Engineer: The target is bacterial small ribosomal subunit protein bS20: MANIKSAIKRAELNVKQNNRNSAQKSAMRSAIKAFEANPNEELFRAASSSIDKAKSKGLIHKNKASRDKARLASKLAK

The starting antibody Fv, with VH and VL each numbered sequentially, is: VH: QITLKESGPTLVKPTQTLTLTCTVSGFSLTRVQVNWIRQPPGKALEWLGVIWGIDRKDYNAAFMSRLTITKDNSKNQVVLTMNNMDPVDTATYYCAREYSSGGSFALDYWGQGTLVTVSS VL: DIQMTQSPSSLSASVGDRVTITCKASQDVDSDLAWYQQKPGKAPKLLIYDADTRHTGVPDRFSGSGYGTDFTFTISSLQPEDIATYFCQQDRGGEFTFGQGTKLEIK

Modelled complex:
Amino acid sequence: MANIKSAIKRAELNVKQNNRNSAQKSAMRSAIKAFEANPNEELFRAASSSIDKAKSKGLIHKNKASRDKARLASKLAK
Amino acid sequence: QITLKESGPTLVKPTQTLTLTCTVSGFSLTRVQVNWIRQPPGKALEWLGVIWGIDRKDYNAAFMSRLTITKDNSKNQVVLTMNNMDPVDTATYYCAREYSSGGSFALDYWGQGTLVTVSS
Amino acid sequence: DIQMTQSPSSLSASVGDRVTITCKASQDVDSDLAWYQQKPGKAPKLLIYDADTRHTGVPDRFSGSGYGTDFTFTISSLQPEDIATYFCQQDRGGEFTFGQGTKLEIK
Repeated sequence: MANIKSAIKRAELNVKQNNRNSAQKSAMRSAIKAFEANPNEELFRAASSSIDKAKSKGLIHKNKASRDKARLASKLAK
Repeated sequence: QITLKESGPTLVKPTQTLTLTCTVSGFSLTRVQVNWIRQPPGKALEWLGVIWGIDRKDYNAAFMSRLTITKDNSKNQVVLTMNNMDPVDTATYYCAREYSSGGSFALDYWGQGTLVTVSS
Repeated sequence: DIQMTQSPSSLSASVGDRVTITCKASQDVDSDLAWYQQKPGKAPKLLIYDADTRHTGVPDRFSGSGYGTDFTFTISSLQPEDIATYFCQQDRGGEFTFGQGTKLEIK
């Protein structure tokens, strides 16, 4: 009985944690899409910062973070 | 018109080095990533590696020890070199242009592929 | 490494049918998933990226959905030219990985 209640509680906490992680991923993607629609220095910094936050929290692999930032920088470079 | 085309030998003996050239047109290698992918006959696609617009390279860990990707931006060429070929490396080899939106990326243009057979 | 498992391995359907193919990732890939069509002897063609967004020029009978680990690709009304192998690809990890493919045939 106690082990079952603990397992249910852990499952509920895992769902809440996953929801917060999804929101942070969604915010990162929105920042990237905003930059892609209108490339400029301000939006580049916002998108790059959002990518770095996601990487720091382990939400994206370091290589994916590096690739995404390199792509954004390429769109800004003239 | 965006195009990619793989060229190089179609028959390689075991232990030899494979060199394939991807010639691109319609986009700049300084701005866009090019990936190498292979498909053994009747099997799934297998990603080999990528060369970046900014002159960076990443490789599939399984091939890392024998794989090199280079490019020449002025010739519009990306070159795959794979050492110590074995019959299990028999596959159709593709180069493909990377496409990305919102941090999701895929391969929007592919070369026609070249079948490389590794056999005595 | 993130493995992609497709279901079914093959299927046969009639023109006009709704066709559904699924792809399951071994780890959370968010929406970082693409779908490709490959006709025999041809290179793959990108259909869907970012889980649900059609690539330019792709007919609207092709659609994708899903998030996290479970993804679905749908052809709303099968056409004769849709005979092909379809496969998914994830780009969340440091490397791309592909599903094994689903071979689609017309009855």

Analyst: All structures and effects on binding here are computed rather than measured.

Engineer: What does VH R31F, in CDR-H1, do?

Analyst: The starting template has no reliable pose, so Arg31's contacts are unknown. The predicted effect is negative. The variant cannot be placed either, leaving the cause unexplained.

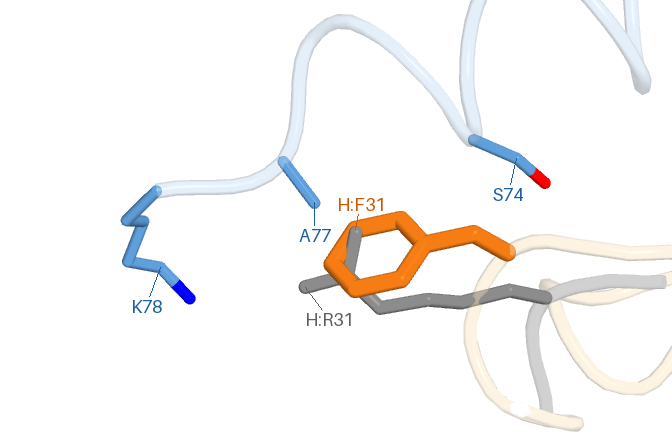
VH R31F near target Ser74, Ala77 and Lys78, with the old side chain gray, the new orange and target residues blue. Only one of the repeated predictions is pictured each time, with dashes for its possible hydrogen bonds; some don't hold up in repeat predictions, and the text doesn't count them.

Engineer: And VL R92A, in CDR-L3?

Analyst: Arg92's contacts are likewise unknown. The mutation is expected to enhance affinity greatly, and this variant becomes the template. A pose emerges, with Ala92 grazing target His61, Lys64 and Arg67. A long, positive side chain probably suits that basic patch poorly.

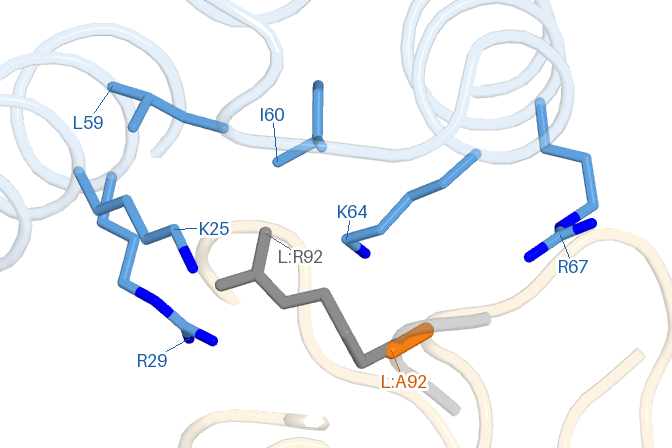
VL R92A with target Lys64 and Arg67.

Engineer: What about VH I54Y, in CDR-H2?

Analyst: Ile54 rests against target Ala70, Ala73 and Ser74, its backbone hydrogen-bonding to Ser74. Tyrosine is computed to be unfavorable. It keeps only the Ser74 packing, and hydrogen bonds to target Ser66 and Arg67 are lost elsewhere. The ring may be too bulky here.

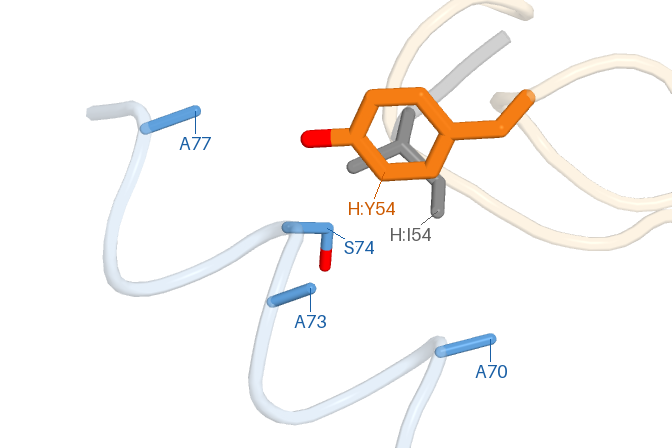
VH I54Y with target Ala70, Ala73 and Ser74.

Engineer: How does VH F105E + VL D30W fare?

Analyst: Phe105, in CDR-H3, lies against target Arg71, and Asp30, in CDR-L1, against target Lys25. Predicted affinity is about the same, so the template stays. Glu105 forms salt bridges with target Lys64, Arg67 and Arg71 but sits near Asp68, while Trp30 contacts target Leu59 and bonds to its backbone. Repulsion from Asp68 and contacts lost elsewhere may offset these gains.

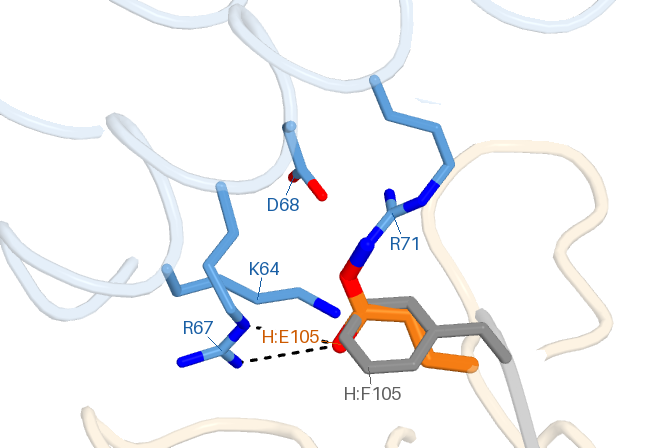
VH F105E with target Lys64, Arg67, Asp68 and Arg71.

Engineer: What happens with VH R31N + E98M?

Analyst: Arg31 touches target Lys78, and Glu98, in CDR-H3, forms a salt bridge with target Arg71. The pair is expected to reduce affinity sharply, and no dependable pose remains. Losing the bridge is a plausible cause, but this trial isolates neither mutation.

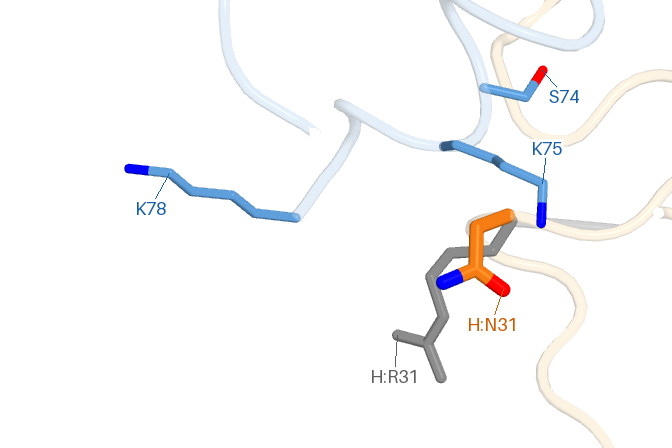
VH R31N with target Ser74, Lys75 and Lys78.

Engineer: And VH R56S + VL G94Q?

Analyst: Arg56, in CDR-H2, hydrogen-bonds to target Ser66 and touches Ala70. Gly94, in CDR-L3, bonds through its backbone to target Asn63 and Arg67. The predicted effect is strongly negative, with the pose uncertain. Serine may lack the reach, or glutamine may distort the loop, or both.

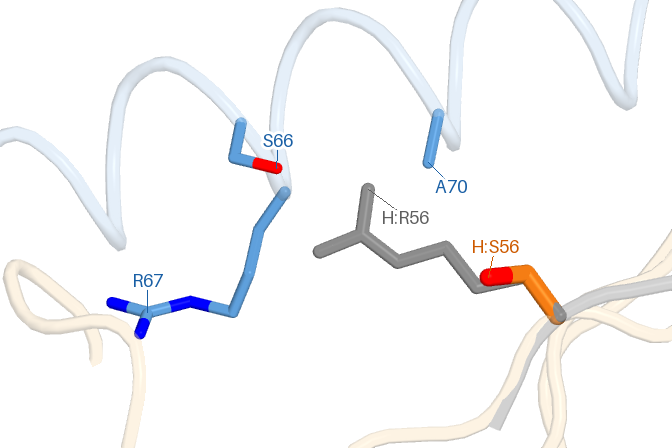
VH R56S, overlaid on the template's pose, with target Ser66, Arg67 and Ala70.

Engineer: What does VH G102Q do in CDR-H3?

Analyst: Gly102's backbone hydrogen-bonds to target Arg29 and Glu36. Glutamine is computed to be highly unfavorable. With no trustworthy pose, contacts cannot show why; perhaps it disturbs the loop without gaining a compensating interaction.

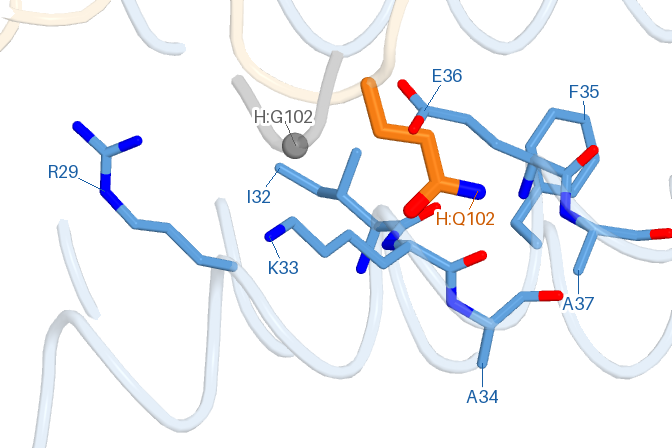
VH G102Q, overlaid on the template's pose, with target Arg29, Lys33 and Glu36.

Engineer: How about VL D32Y + G93N?

Analyst: Asp32, in CDR-L1, forms salt bridges with target Arg29 and Lys64, and Gly93, in CDR-L3, makes a backbone hydrogen bond to target Arg67. The pair is expected to enhance affinity and joins the template. Tyr32 lies against Arg29 and Lys64, Asn93 meets target His61, and VH Gln33 and Asp58 gain packing against target Arg71 and Arg67, respectively. The added packing seems to outweigh the lost polar bonds, though neither mutation can be credited alone.

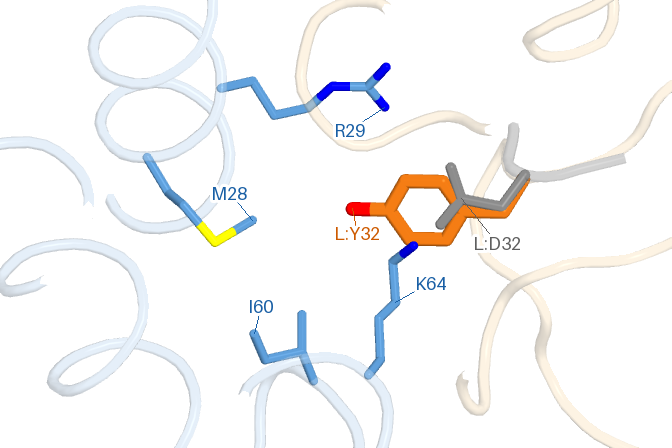
VL D32Y with target Arg29 and Lys64.

Engineer: What about VH Q33E, in CDR-H1?

Analyst: Gln33 leans on target Arg71 and hydrogen-bonds to Ser74. The predicted effect is large and negative, and the pose becomes unreliable. Despite the nearby arginine, this spot may need the amide's hydrogen-bond donor or tolerate a buried charge badly.

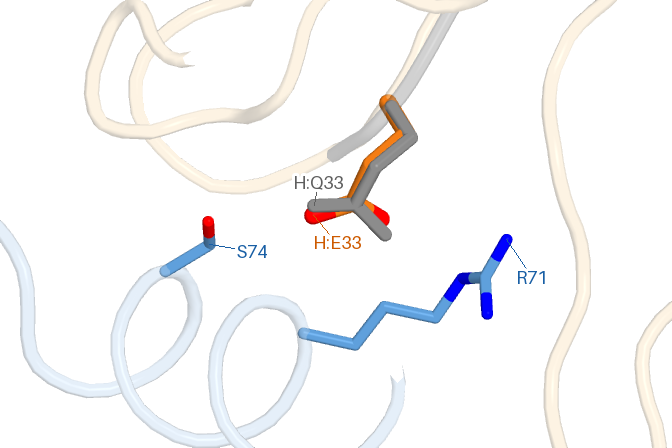
VH Q33E, overlaid on the template's pose, with target Arg71 and Ser74.

Engineer: And VH I54N?

Analyst: Ile54 still covers target Ala70, Ala73 and Ser74. Asparagine is expected to reduce affinity greatly, with no convincing pose. Taken with the tyrosine result, this suggests the alanine patch prefers a compact hydrophobic partner.

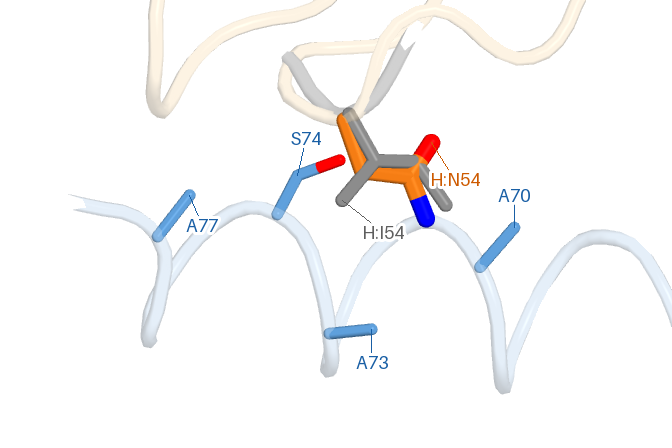
VH I54N, overlaid on the template's pose, with target Ala70, Ala73 and Ser74.

Engineer: How does VH R56N compare?

Analyst: Arg56 hydrogen-bonds to target Ser66 and touches Ala70, but lies near the positive Arg67. The predicted effect is roughly neutral, and the template is unchanged. Asn56 only brushes Ala70, so relief of repulsion may balance the lost bonds.

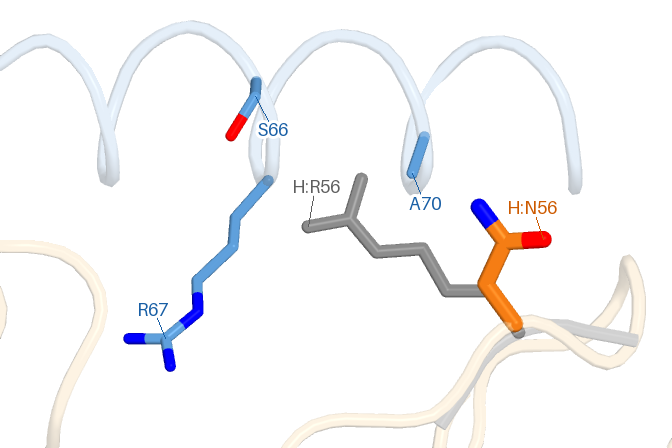
VH R56N with target Ser66, Arg67 and Ala70.

Engineer: What happens with VH G102E?

Analyst: In this template, Gly102's backbone bonds to target Glu36. Computed affinity hardly moves, so glycine stays. Glu102 keeps that bond, contacts target Arg29 and forms a salt bridge with Lys33. A side chain can therefore fit, and the bridge may repay a cost that glutamine cannot, although the two trials use different templates.

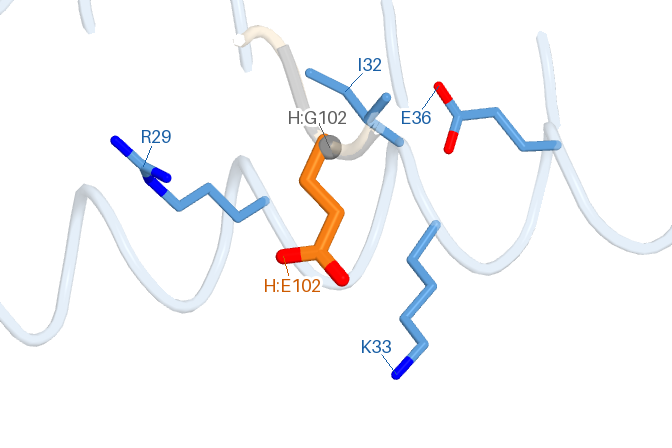
VH G102E with target Arg29, Lys33 and Glu36.

Engineer: And VL D30N?

Analyst: Asp30 now forms a salt bridge with target Lys25. The mutation is computed to be unfavorable. Asn30 merely skims target Lys25 and Leu59. The charge probably matters here, and a new hydrogen bond from VL Ser31 to Lys25 apparently cannot replace it.

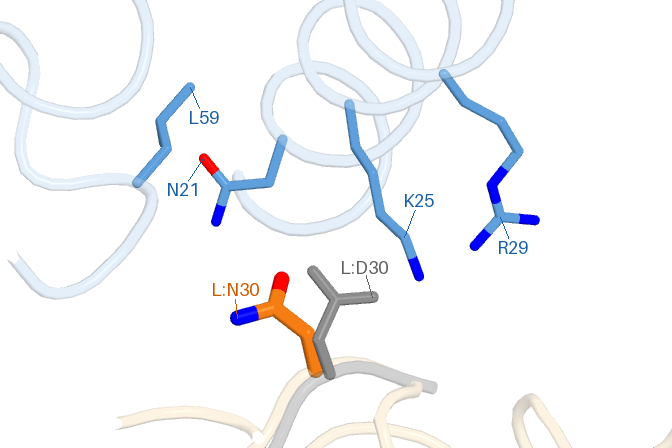
VL D30N with target Lys25 and Leu59.

Engineer: What about VH R31K + VL E95Y?

Analyst: Arg31 hydrogen-bonds to the backbone of target Ala77, while Glu95, in CDR-L3, scarcely reaches target Arg67. Together the mutations are expected to reduce affinity. Lys31 loses that bond, and both new residues make only glancing contacts. The missing bond or the removal of an acid near Arg67 could be responsible.

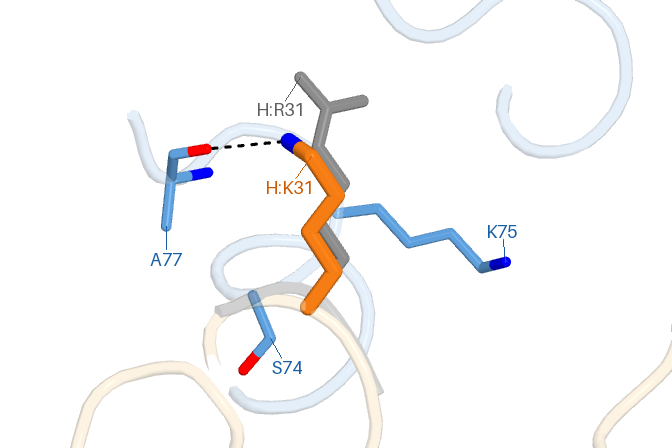
VH R31K with target Ser74, Lys75 and Ala77.

Engineer: How does VH R31Y + Q33E fare?

Analyst: Arg31 bonds to target Ala77, and Gln33 engages target Arg71 and Ser74. The combination is computed to be very unfavorable, and its placement is unresolved. Q33E does similarly alone, so it could explain the result, leaving tyrosine's share unknown.

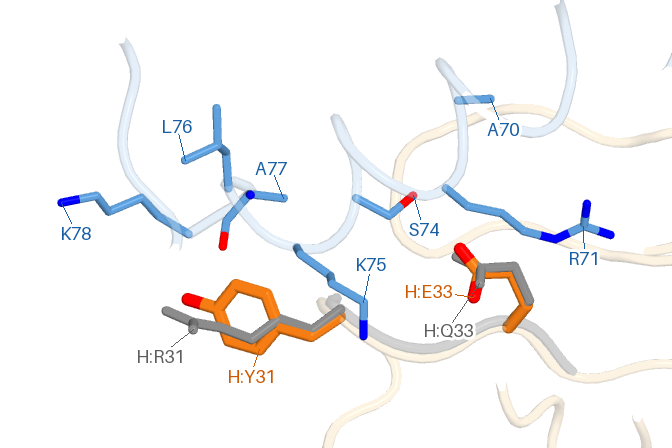
VH R31Y + Q33E, overlaid on the template's pose, with target Arg71, Ser74 and Ala77.

Engineer: What does VH W52Y do in CDR-H2?

Analyst: Trp52 sits against target Arg67, Ala70 and Arg71. The predicted effect is positive, and the mutation enters the template. Tyr52 keeps that packing and adds a hydrogen bond to Arg67, the likely source of the gain.

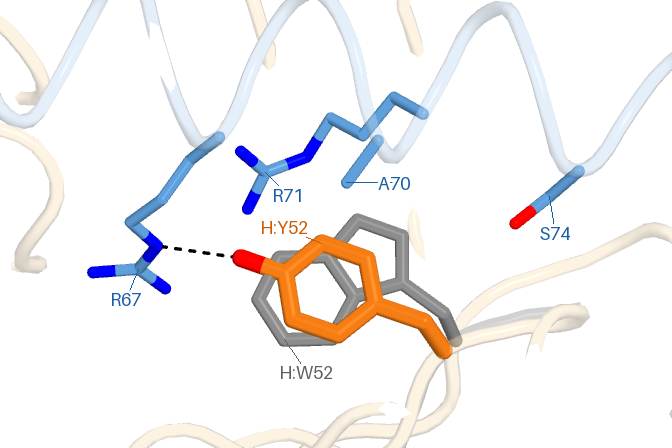
VH W52Y with target Arg67, Ala70 and Arg71.

Engineer: Which design ranks best overall?

Analyst: The one carrying VH W52Y and VL D32Y + R92A + G93N, with predicted affinity far above the start: VH: QITLKESGPTLVKPTQTLTLTCTVSGFSLTRVQVNWIRQPPGKALEWLGVIYGIDRKDYNAAFMSRLTITKDNSKNQVVLTMNNMDPVDTATYYCAREYSSGGSFALDYWGQGTLVTVSS VL: DIQMTQSPSSLSASVGDRVTITCKASQDVDSYLAWYQQKPGKAPKLLIYDADTRHTGVPDRFSGSGYGTDFTFTISSLQPEDIATYFCQQDANGEFTFGQGTKLEIK

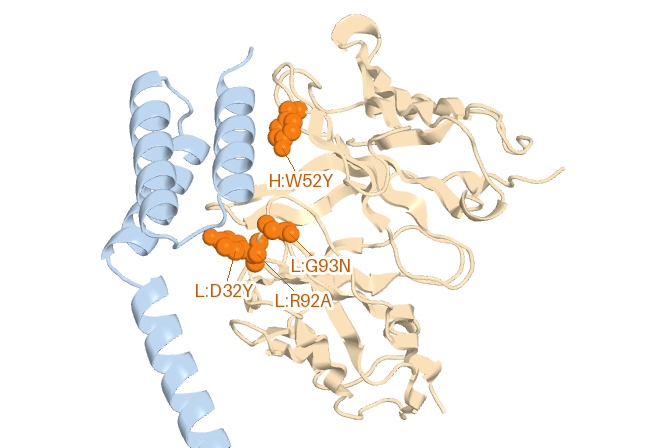
The final complex, target pale blue and binder pale orange, with side chains that differ from the start as orange spheres.

Engineer: What does this target want from a binder?

Analyst: The predictions favor acidic and aromatic side chains against its basic helices. VH Asp58 and Glu98 pair with target Arg67 and Arg71, and VL Asp30, Asp50 and Asp91 with target Lys25, Arg29 and Lys64, respectively. VH Tyr52, VH Phe105 and VL Tyr32 supply rings that lie against basic side chains.

They also favor compact, hydrophobic Ile54 in VH over the target's alanines, neutral VH Gln33 beside target Ser74, a small residue at VL 92, and retaining VH Arg31. VH 56 and 102 each tolerate an alternative, without gain.

They disfavor arginine at VL 92, tyrosine or asparagine at VH 54, glutamine at VH 102 and asparagine at VL 30. Extra negative charge is no general remedy: at VH 33 it is expected to reduce affinity sharply, even beside a target arginine.